# Designing an antibody Fv against a clostridial sigma factor

A phenylalanine lying between a hydrophobic helical face and a pair of glutamates is the landmark of this site. The target is an RNA polymerase sigma factor from Clostridium, and the binder is an antibody Fv.

Target sequence: MQSKFEQLYDTYYDCVYRYIFVSVKNKRNAEDIIATVFTKIFENEDKIIEVETSKNWVFHIAYNTILDFHRKNSKVIYIENFLDIRSENFGYEGIVSS

Starting binder: VH: QVQLQQSDAELVKPGASVKISCKASGYNFYKSTIHWVKQKPEQGLEWIGYIPIALNKIKYNEKFKGKATLTADKSSSTAYMQLNSLTSEDSAVYFCKMSSYGYWGQGTTLTVSS VL: DIVMTQSQKFMSTSLGNRVSVTCKASQNVRKNLAWFQQKPGQSPKTLIYSATNRFSGVPDRFTGSGSGTDFTLTINNVQSEDLAEYFCQQGNNYPETFGGGTKLEIK

Predicted structure:
């Protein structure tokens, strides 16, 4: 029924949006950033092995996209250190079934 | 309450182009993916491709590259399909379909006649 | 391309009977298979997704089974409104492909 991209998109869209919104606190910017994140994933769909094991990859792309956004809009970048190996705690709290 | 509303039937001459619209209505459909399907009376269904509305990025069936161009306007939750260089082989009913959740548009009949 | 084969193009049955529509994939499509119903002059409607899950509003007399390459749509207690064409679709591999369809007639 759904491609691996569509499965991943349905699984992670909402939690990635919330993650981005915490960092940028602007609806329009968050929408632009999430579109960039999923465009990168779409262009790399062949690298998806299992949707359930792709969380770290998805959030790594989101983190780097947020960095790029801040770099383009400011010389000063504030980076929260919860995208590392311990981002599993974010997964427990940030994952919303929908 | 999810609904896909397609534009009206078209009667066109060979060589022309047509743009068919598919508007998704309902809350949060900007994150939808829209597939396009061709149906001819004697031939079954053919998948044309899909577009995530929010991304304006496309997967095409190779058979339809150059014939079909998919676009989307995420602000209006509307997907579009343009068909170029029309011939009688393009006469068909064209459907949009939301992903795997099974909502189909009502269809747009295209008649290419000299 | 994955070829989806519905070997029965036409089937005929009586009200109340049980009928099974089959669909065979040329390659493993896991459970990434849907069943659609198309009544004459109408757009398709989804009956089953992910091989076995009924779509919202679909009567429980429609059931889907199978995985991999062999799939079955079973219609129990056939009703007069079940006069339609039934087809499968795989979405596991690009391009997504449809079966040729099975037309169900009600005597």
């Amino acid at each position: 029924m759904q491609s691996k991209f569509e499965q991943l998109y349905d699984t992670y869209y909402d939690c990635v949006y919330r993650y981005i919104f915490v960092s940028v606190k602007n609806k329009r910017n968050a929408e632009d950033i999430i579109a960039t994140v999923f465009t990168k994933i779409f262009e790399n769909e062949d690298k998806i092995i299992e949707v359930e094991t792709s969380k770290n990859w998805v959030f790594h792309i989101a983190y780097n996209t947020i960095l790029d956004f801040h770099r383009k809009n400011s010389k000063v970048i504030y980076i929260e250190n919860f995208l590392d190996i311990r981002s599993e705690n974010f997964g427990y709290e940030g994952i919303v079934s929908s | 309450q999810v609904q896909l509303q397609q534009s009206d039937a078209e009667l066109v001459k060979p060589g022309a182009s047509v743009k068919i619209s598919c508007k998704a209505s309902g809350y949060n459909f900007y994150k939808s993916t829209i597939h396009w399907v061709k149906q001819k009376p004697e031939q079954g269904l053919e998948w044309i491709g899909y577009i995530p509305i929010a991304l304006n990025k496309i997967k095409y069936n190779e058979k339809f590259k150059g014939k079909a161009t998919l676009t989307a306007d995420k602000s209006s939750s509307t997907a579009y399909m343009q068909l170029n260089s029309l011939t009688s082989e393009d006469s068909a009913v064209y459907f949009c379909k939301m992903s795997s959740y099974g909502y189909w548009g009502q269809g747009t009949t295209l008649t290419v006649s000299s | 391309d994955i070829v989806m084969t519905q070997s029965q193009k036409f089937m005929s049955t009586s009200l109340g009977n049980r009928v099974s529509v089959t669909c065979k994939a040329s390659q493993n499509v896991r459970k990434n298979l849907a069943w659609f119903q198309q009544k004459p002059g109408q757009s398709p409607k989804t009956l089953i997704y992910s091989a076995t899950n009924r779509f919202s509003g679909v009567p429980d007399r429609f059931t889907g089974s199978g995985s991999g390459t062999d799939f079955t749509l079973t219609i129990n207690n056939v009703q007069s409104e079940d006069l339609a064409e039934y087809f499968c679709q795989q979405g596991n591999n690009y391009p997504e492909t449809f079966g040729g369809g099975t037309k169900l007639e009600i005597k």

Every structure and outcome here comes from computation, and no affinity has been measured. Numbering is sequential along each chain, rather than following an antibody scheme. Binder residues are labelled heavy or light, and each variant is compared with the parent, the best design so far.

The landmark is target F42. At the start, heavy CDR-H2 covers it and target F5, heavy T33 and H35 hydrogen-bond to target E6, and the light chain meets the target's N-terminus.

## 1. Heavy I34V + P52L

The predicted effect of heavy I34V + P52L is weaker binding. Neither isoleucine nor valine at heavy 34 makes a stable target contact. Heavy P52 rests against target F5 and F42, whereas leucine keeps F5 and trades F42 for Y9. The heavy T33 hydrogen bond to target E6 and the heavy K57 salt bridge to target E43 also disappear. Leucine may displace the loop, but the replacements are not tested separately.

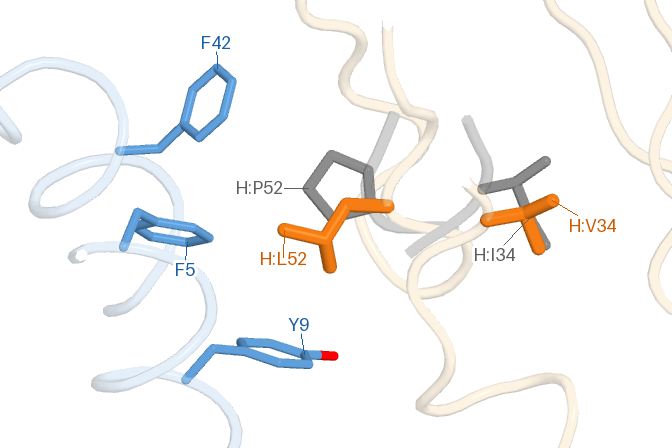
Heavy P52L + I34V near target F5, Y9 and F42, with old side chains gray, new ones orange and target residues blue. Only one of the repeated predictions is pictured each time, with dashes for its possible hydrogen bonds; the text counts only contacts that most of the models share.

## 2. Heavy K31R

As for heavy K31R, the binder is predicted to bind about as well as before. Arginine, like lysine, lies against target Y13 and forms a salt bridge with target D14. Heavy S100 leaves target M1 and Q2 to hydrogen-bond with D10. With no clear gain, the parent stays.

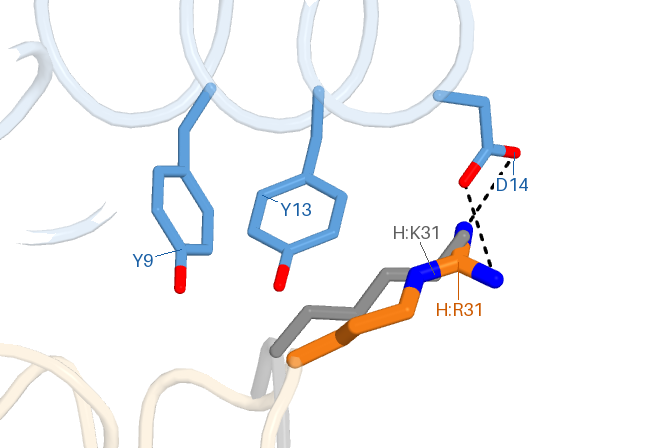
Heavy K31R beside target Y9, Y13 and D14.

## 3. Light G91I

When you put light G91I into the binder, predicted affinity rises. Glycine only grazes target M1, Q2 and S3, while isoleucine hydrogen-bonds to S3 through its backbone. The branched side chain may restrain CDR-L3 in a useful shape, apparently outweighing contacts lost by heavy Y50 and S100. This variant becomes the parent.

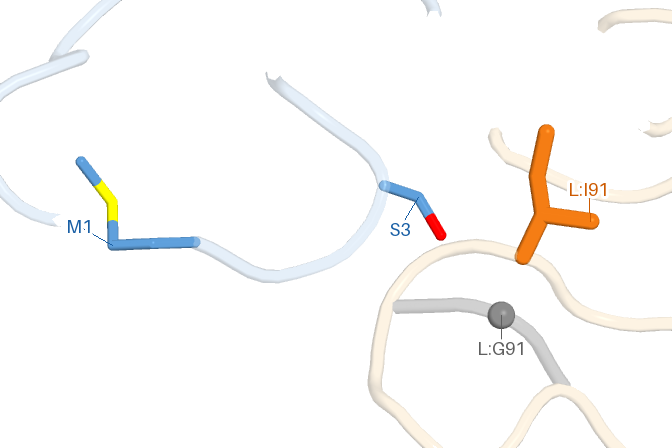
Light G91I beside target M1 and S3.

## 4. Light E96H

Applied to the parent, light E96H is predicted to disfavor binding strongly. Light E96 sits near target E6, so removing its negative charge might seem helpful. However, histidine finds no lasting partner and the binder shifts. Heavy S99 gains a hydrogen bond to target E6, but heavy Y30, T33 and K57 lose contacts with target E31, Y9 and E43, respectively. The rearrangement seems to cost more than the charge relief provides.

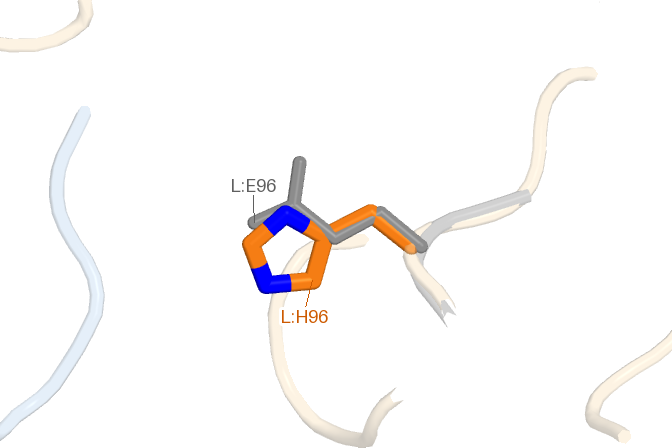
Light E96H, with the old binder overlaid on the new pose and no target residue near enough to draw.

## 5. Heavy K31T + light R30Q

The binder bearing heavy K31T + light R30Q falls far below the parent in the predictions. No reliable pose emerges, so its contacts cannot be read. Threonine lacks the charge and reach that heavy K31 offers target D14 and Y13. That is a plausible cause, although light R30Q may contribute even though the arginine has no stable target contact.

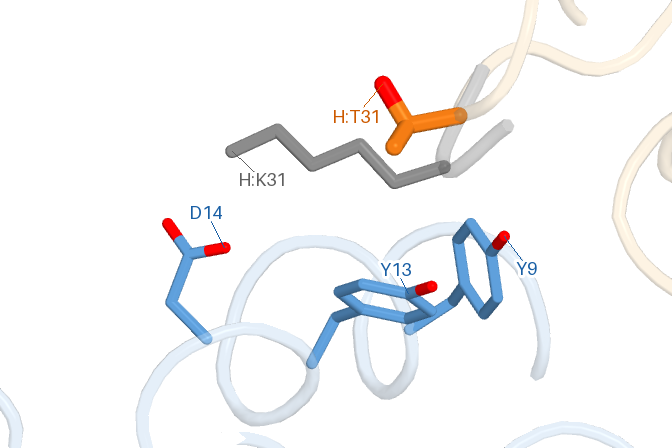
Heavy K31T near target Y9, Y13 and D14.

## 6. Heavy K31R

The affinity of heavy K31R, now combined with light I91, is estimated to be far lower than the parent's. Arginine keeps the contacts with target Y13 and D14 and adds a hydrogen bond to the D10 backbone. Yet heavy Y30, T33 and K57 lose the same contacts as in variant 4, which may explain the drop. A replacement that is neutral in one parent can be costly in another.

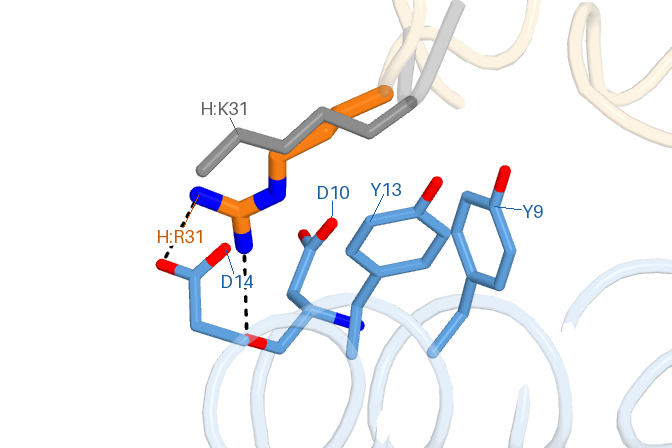
Heavy K31R among target Y9, D10, Y13 and D14.

## 7. Heavy A54W + S99H

Heavy A54W + S99H is predicted to make binding much weaker. In the parent, heavy A54 just brushes target Y9 and A35, and heavy S99 brushes target E6 and D10. The variant has no dependable pose. Either ring could overcrowd the space left by a small residue, and we cannot tell which is responsible.

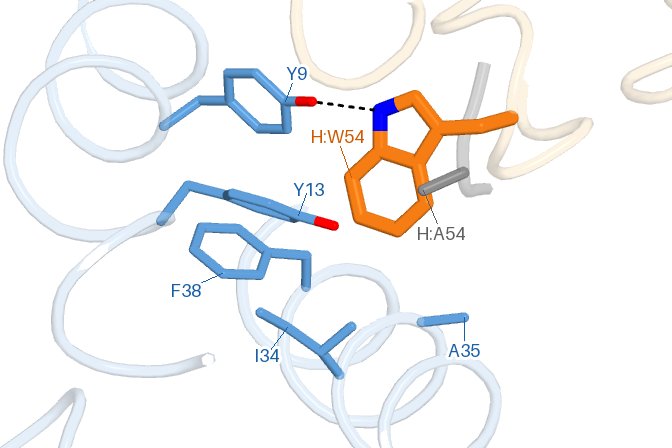
Heavy A54W near target Y9, Y13, I34, A35 and F38.

## 8. Heavy A54L

With heavy A54L, the binder is expected to bind less well. Leucine reaches beyond alanine to pack against target Y13, I34 and A35, a chemically suitable patch, and heavy L55 also gains A35. However, heavy Y30 loses its hydrogen bond to the target E31 backbone. In this parent, the added packing may come at a neighboring loop's expense.

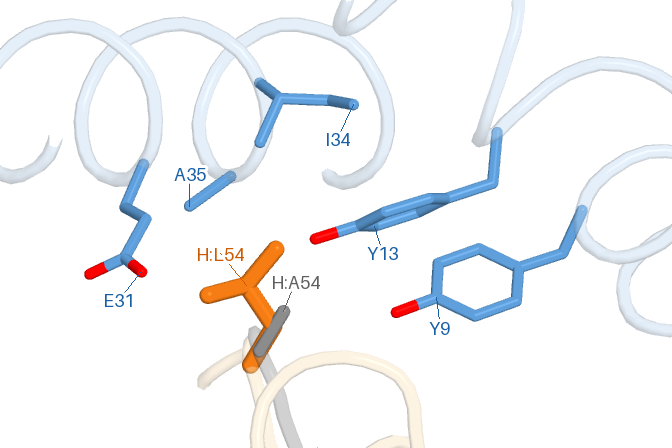
Heavy A54L among target Y9, Y13, E31, I34 and A35.

## 9. Heavy K31W

Put heavy K31W into the binder and computed affinity falls steeply. No credible pose is found. Tryptophan could in principle stack on target Y13, but it is bulky and cannot replace the salt bridge to target D14. Together with the threonine and arginine variants, this suggests that both charge and shape matter here.

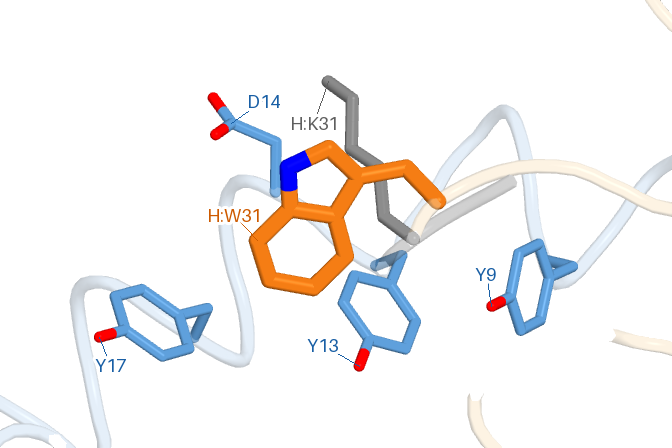
Heavy K31W near target Y9, Y13, D14 and Y17.

## 10. Light R30Y

In the model, light R30Y strongly disfavors binding. Neither side chain holds a target contact, so local contacts do not explain the result. Elsewhere, heavy Y50 gains packing, while light N32 loses a hydrogen bond to target Q7 and heavy L55 and K57 lose target T39 and E43, respectively. Arginine's charge may help at a distance on this acidic surface.

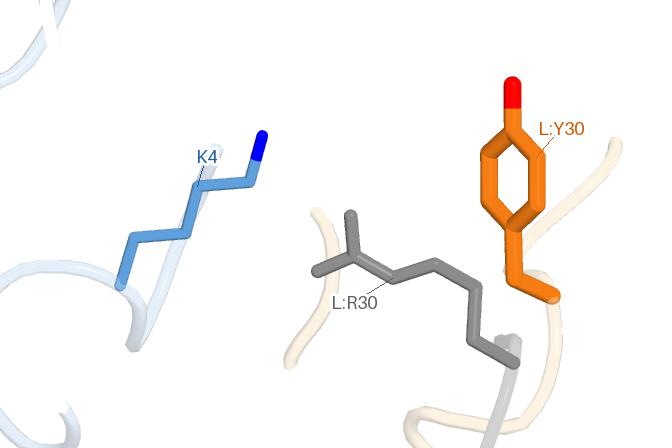
Light R30Y near target K4.

## 11. Heavy Y30P

The binder carrying heavy Y30P is predicted to underperform the parent. Tyrosine packs against target E31 and hydrogen-bonds to its backbone. Proline gives up both for a backbone hydrogen bond to target Y9. Losing the ring, or constraining CDR-H1, probably costs more than that bond returns.

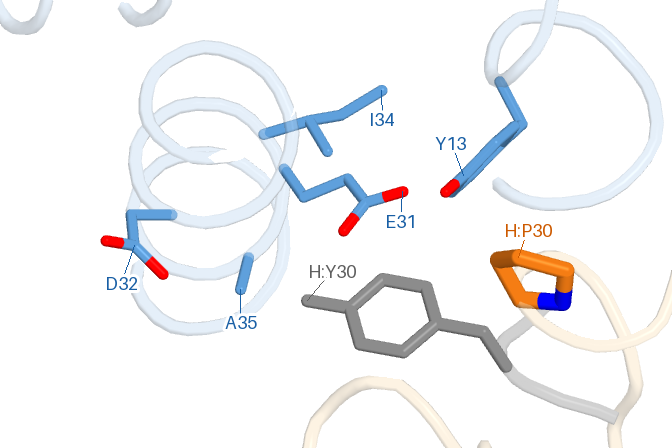
Heavy Y30P near target Y13, E31, D32, I34 and A35.

## 12. Heavy Y30F + light E96H

The heavy Y30F + light E96H variant has a higher estimated affinity than the parent. Phenylalanine cannot make tyrosine's hydrogen bond, but it stays against target E31 and adds packing with Y13. Light H96 removes the like charge near target E6 and this time hydrogen-bonds to S3, while light Y94 gains a backbone bond to target M1.

Light E96H alone fares badly in this same parent, so heavy F30 may permit a pose in which histidine is useful. Heavy Y30F is never tested alone, and both replacements carry forward.

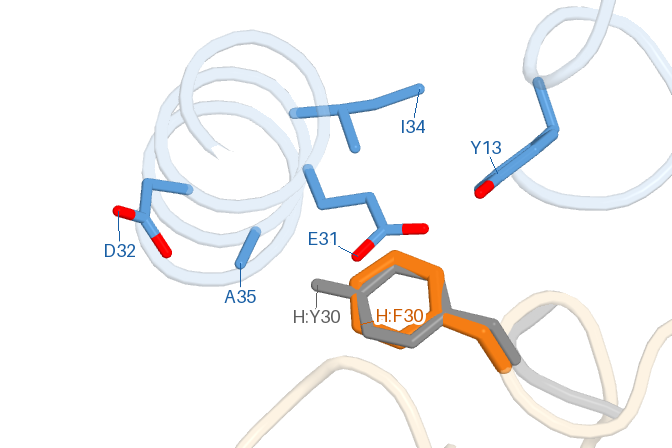
Heavy Y30F near target Y13, E31, D32, I34 and A35.

## 13. Heavy L55Q + light N93Q

The predicted result of heavy L55Q + light N93Q is far weaker binding. The variant yields no trustworthy pose. In the parent, heavy L55 nestles among target F5, F38, T39 and F42, where a polar amide should fit poorly. Light N93 lies against target M1 and Q2, so lengthening it may also do harm.

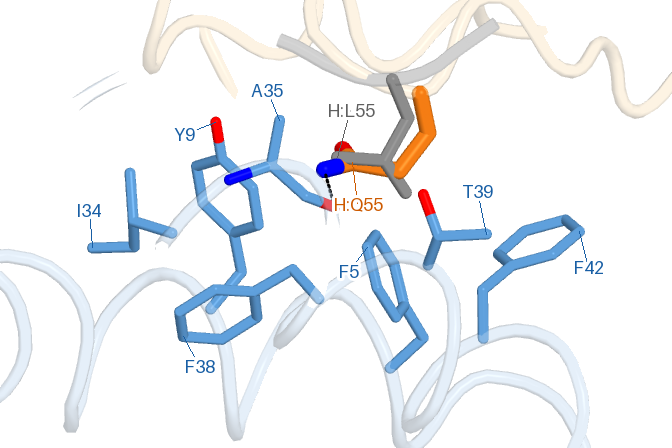
Heavy L55Q near target F5, Y9, I34, A35, F38, T39 and F42.

## 14. Heavy P52V + A54L

As for heavy P52V + A54L, the binder ends up binding better in the model. Valine keeps proline's contacts with target F5 and F42 and adds Y9, whereas leucine in variant 1 lets go of F42. Heavy L54 packs against target A35, and heavy L55 trades T39 and F42 for A35.

Heavy A54L alone is unfavorable in an earlier parent, so valine or the intervening replacements may help accommodate it. The pair enters the new parent together.

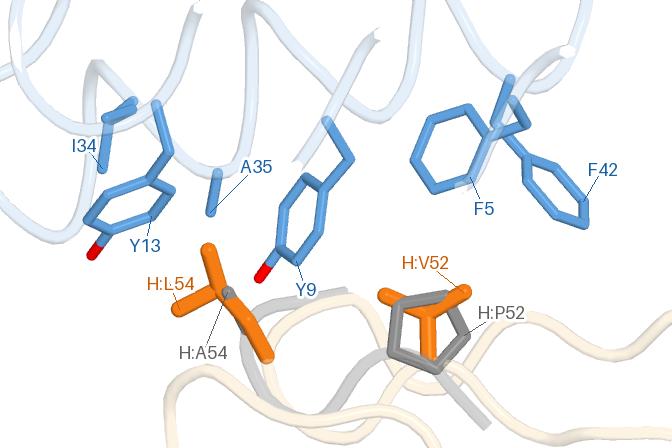
Heavy P52V + A54L among target F5, Y9, Y13, I34, A35 and F42.

## 15. Heavy K57A + light R30N

When heavy K57A + light R30N goes into the binder, predicted affinity falls. Alanine still touches target F42 but cannot form the salt bridge with E43. Light N30 loses arginine's faint contact with target Q2 and E50. New light-chain hydrogen bonds to target Q7 and S3 apparently do not compensate. Both replacements remove positive charge, so either could be responsible, and the parent stays.

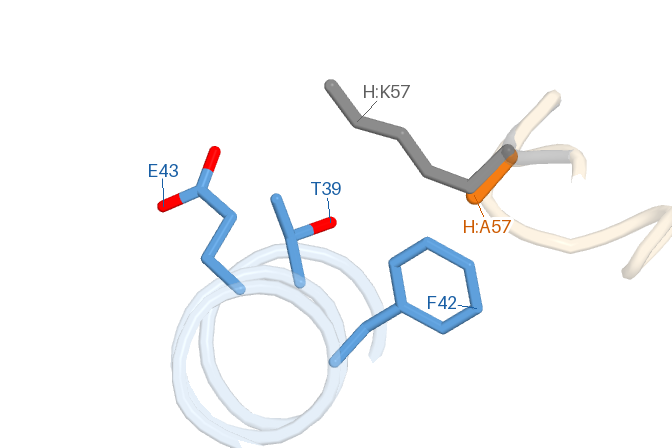
Heavy K57A beside target T39, F42 and E43.

## What this target wants

The best design is variant 14, which carries heavy Y30F + P52V + A54L and light G91I + E96H. Its interface is modelled with confidence, and its predicted binding is far better than at the start.

Final binder: VH: QVQLQQSDAELVKPGASVKISCKASGYNFFKSTIHWVKQKPEQGLEWIGYIVILLNKIKYNEKFKGKATLTADKSSSTAYMQLNSLTSEDSAVYFCKMSSYGYWGQGTTLTVSS VL: DIVMTQSQKFMSTSLGNRVSVTCKASQNVRKNLAWFQQKPGQSPKTLIYSATNRFSGVPDRFTGSGSGTDFTLTINNVQSEDLAEYFCQQINNYPHTFGGGTKLEIK

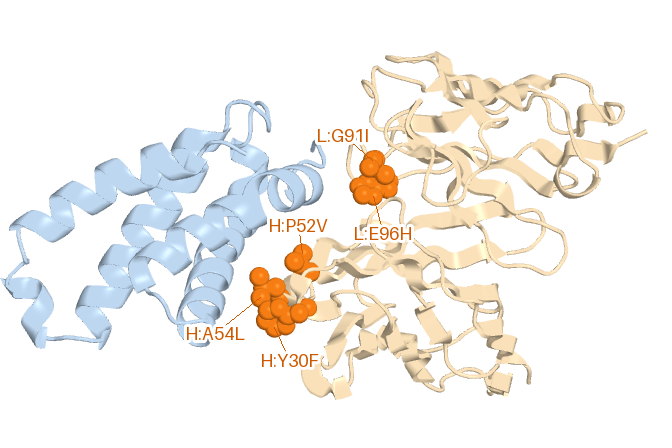
The final complex, with the target pale blue, the binder pale orange and side chains that differ from the start as orange spheres.

The predictions favor a hydrophobic CDR-H2, with heavy Y50, V52, L54 and L55 covering target F5, Y9, A35, F38 and F42. Lysines border this core, with heavy K31, K57 and K59 pairing with target D14, E43 and E45, respectively. Heavy T33, H35 and S100 supply hydrogen bonds to target E6. Light N92, N93, Y94 and H96 hold the target's N-terminus, and isoleucine is preferred to glycine at light 91.

The predictions argue against replacing heavy K31, even with arginine, or light R30, despite its sparse contacts. Proline at heavy 30 is also disfavored. Paired replacements suggest avoiding a polar residue at heavy 55, large rings at heavy 54 and 99, and loss of charge at heavy 57. Finally, light H96 and heavy L54 are favored only alongside other changes, so each is best kept with its partner, heavy F30 and heavy V52 respectively.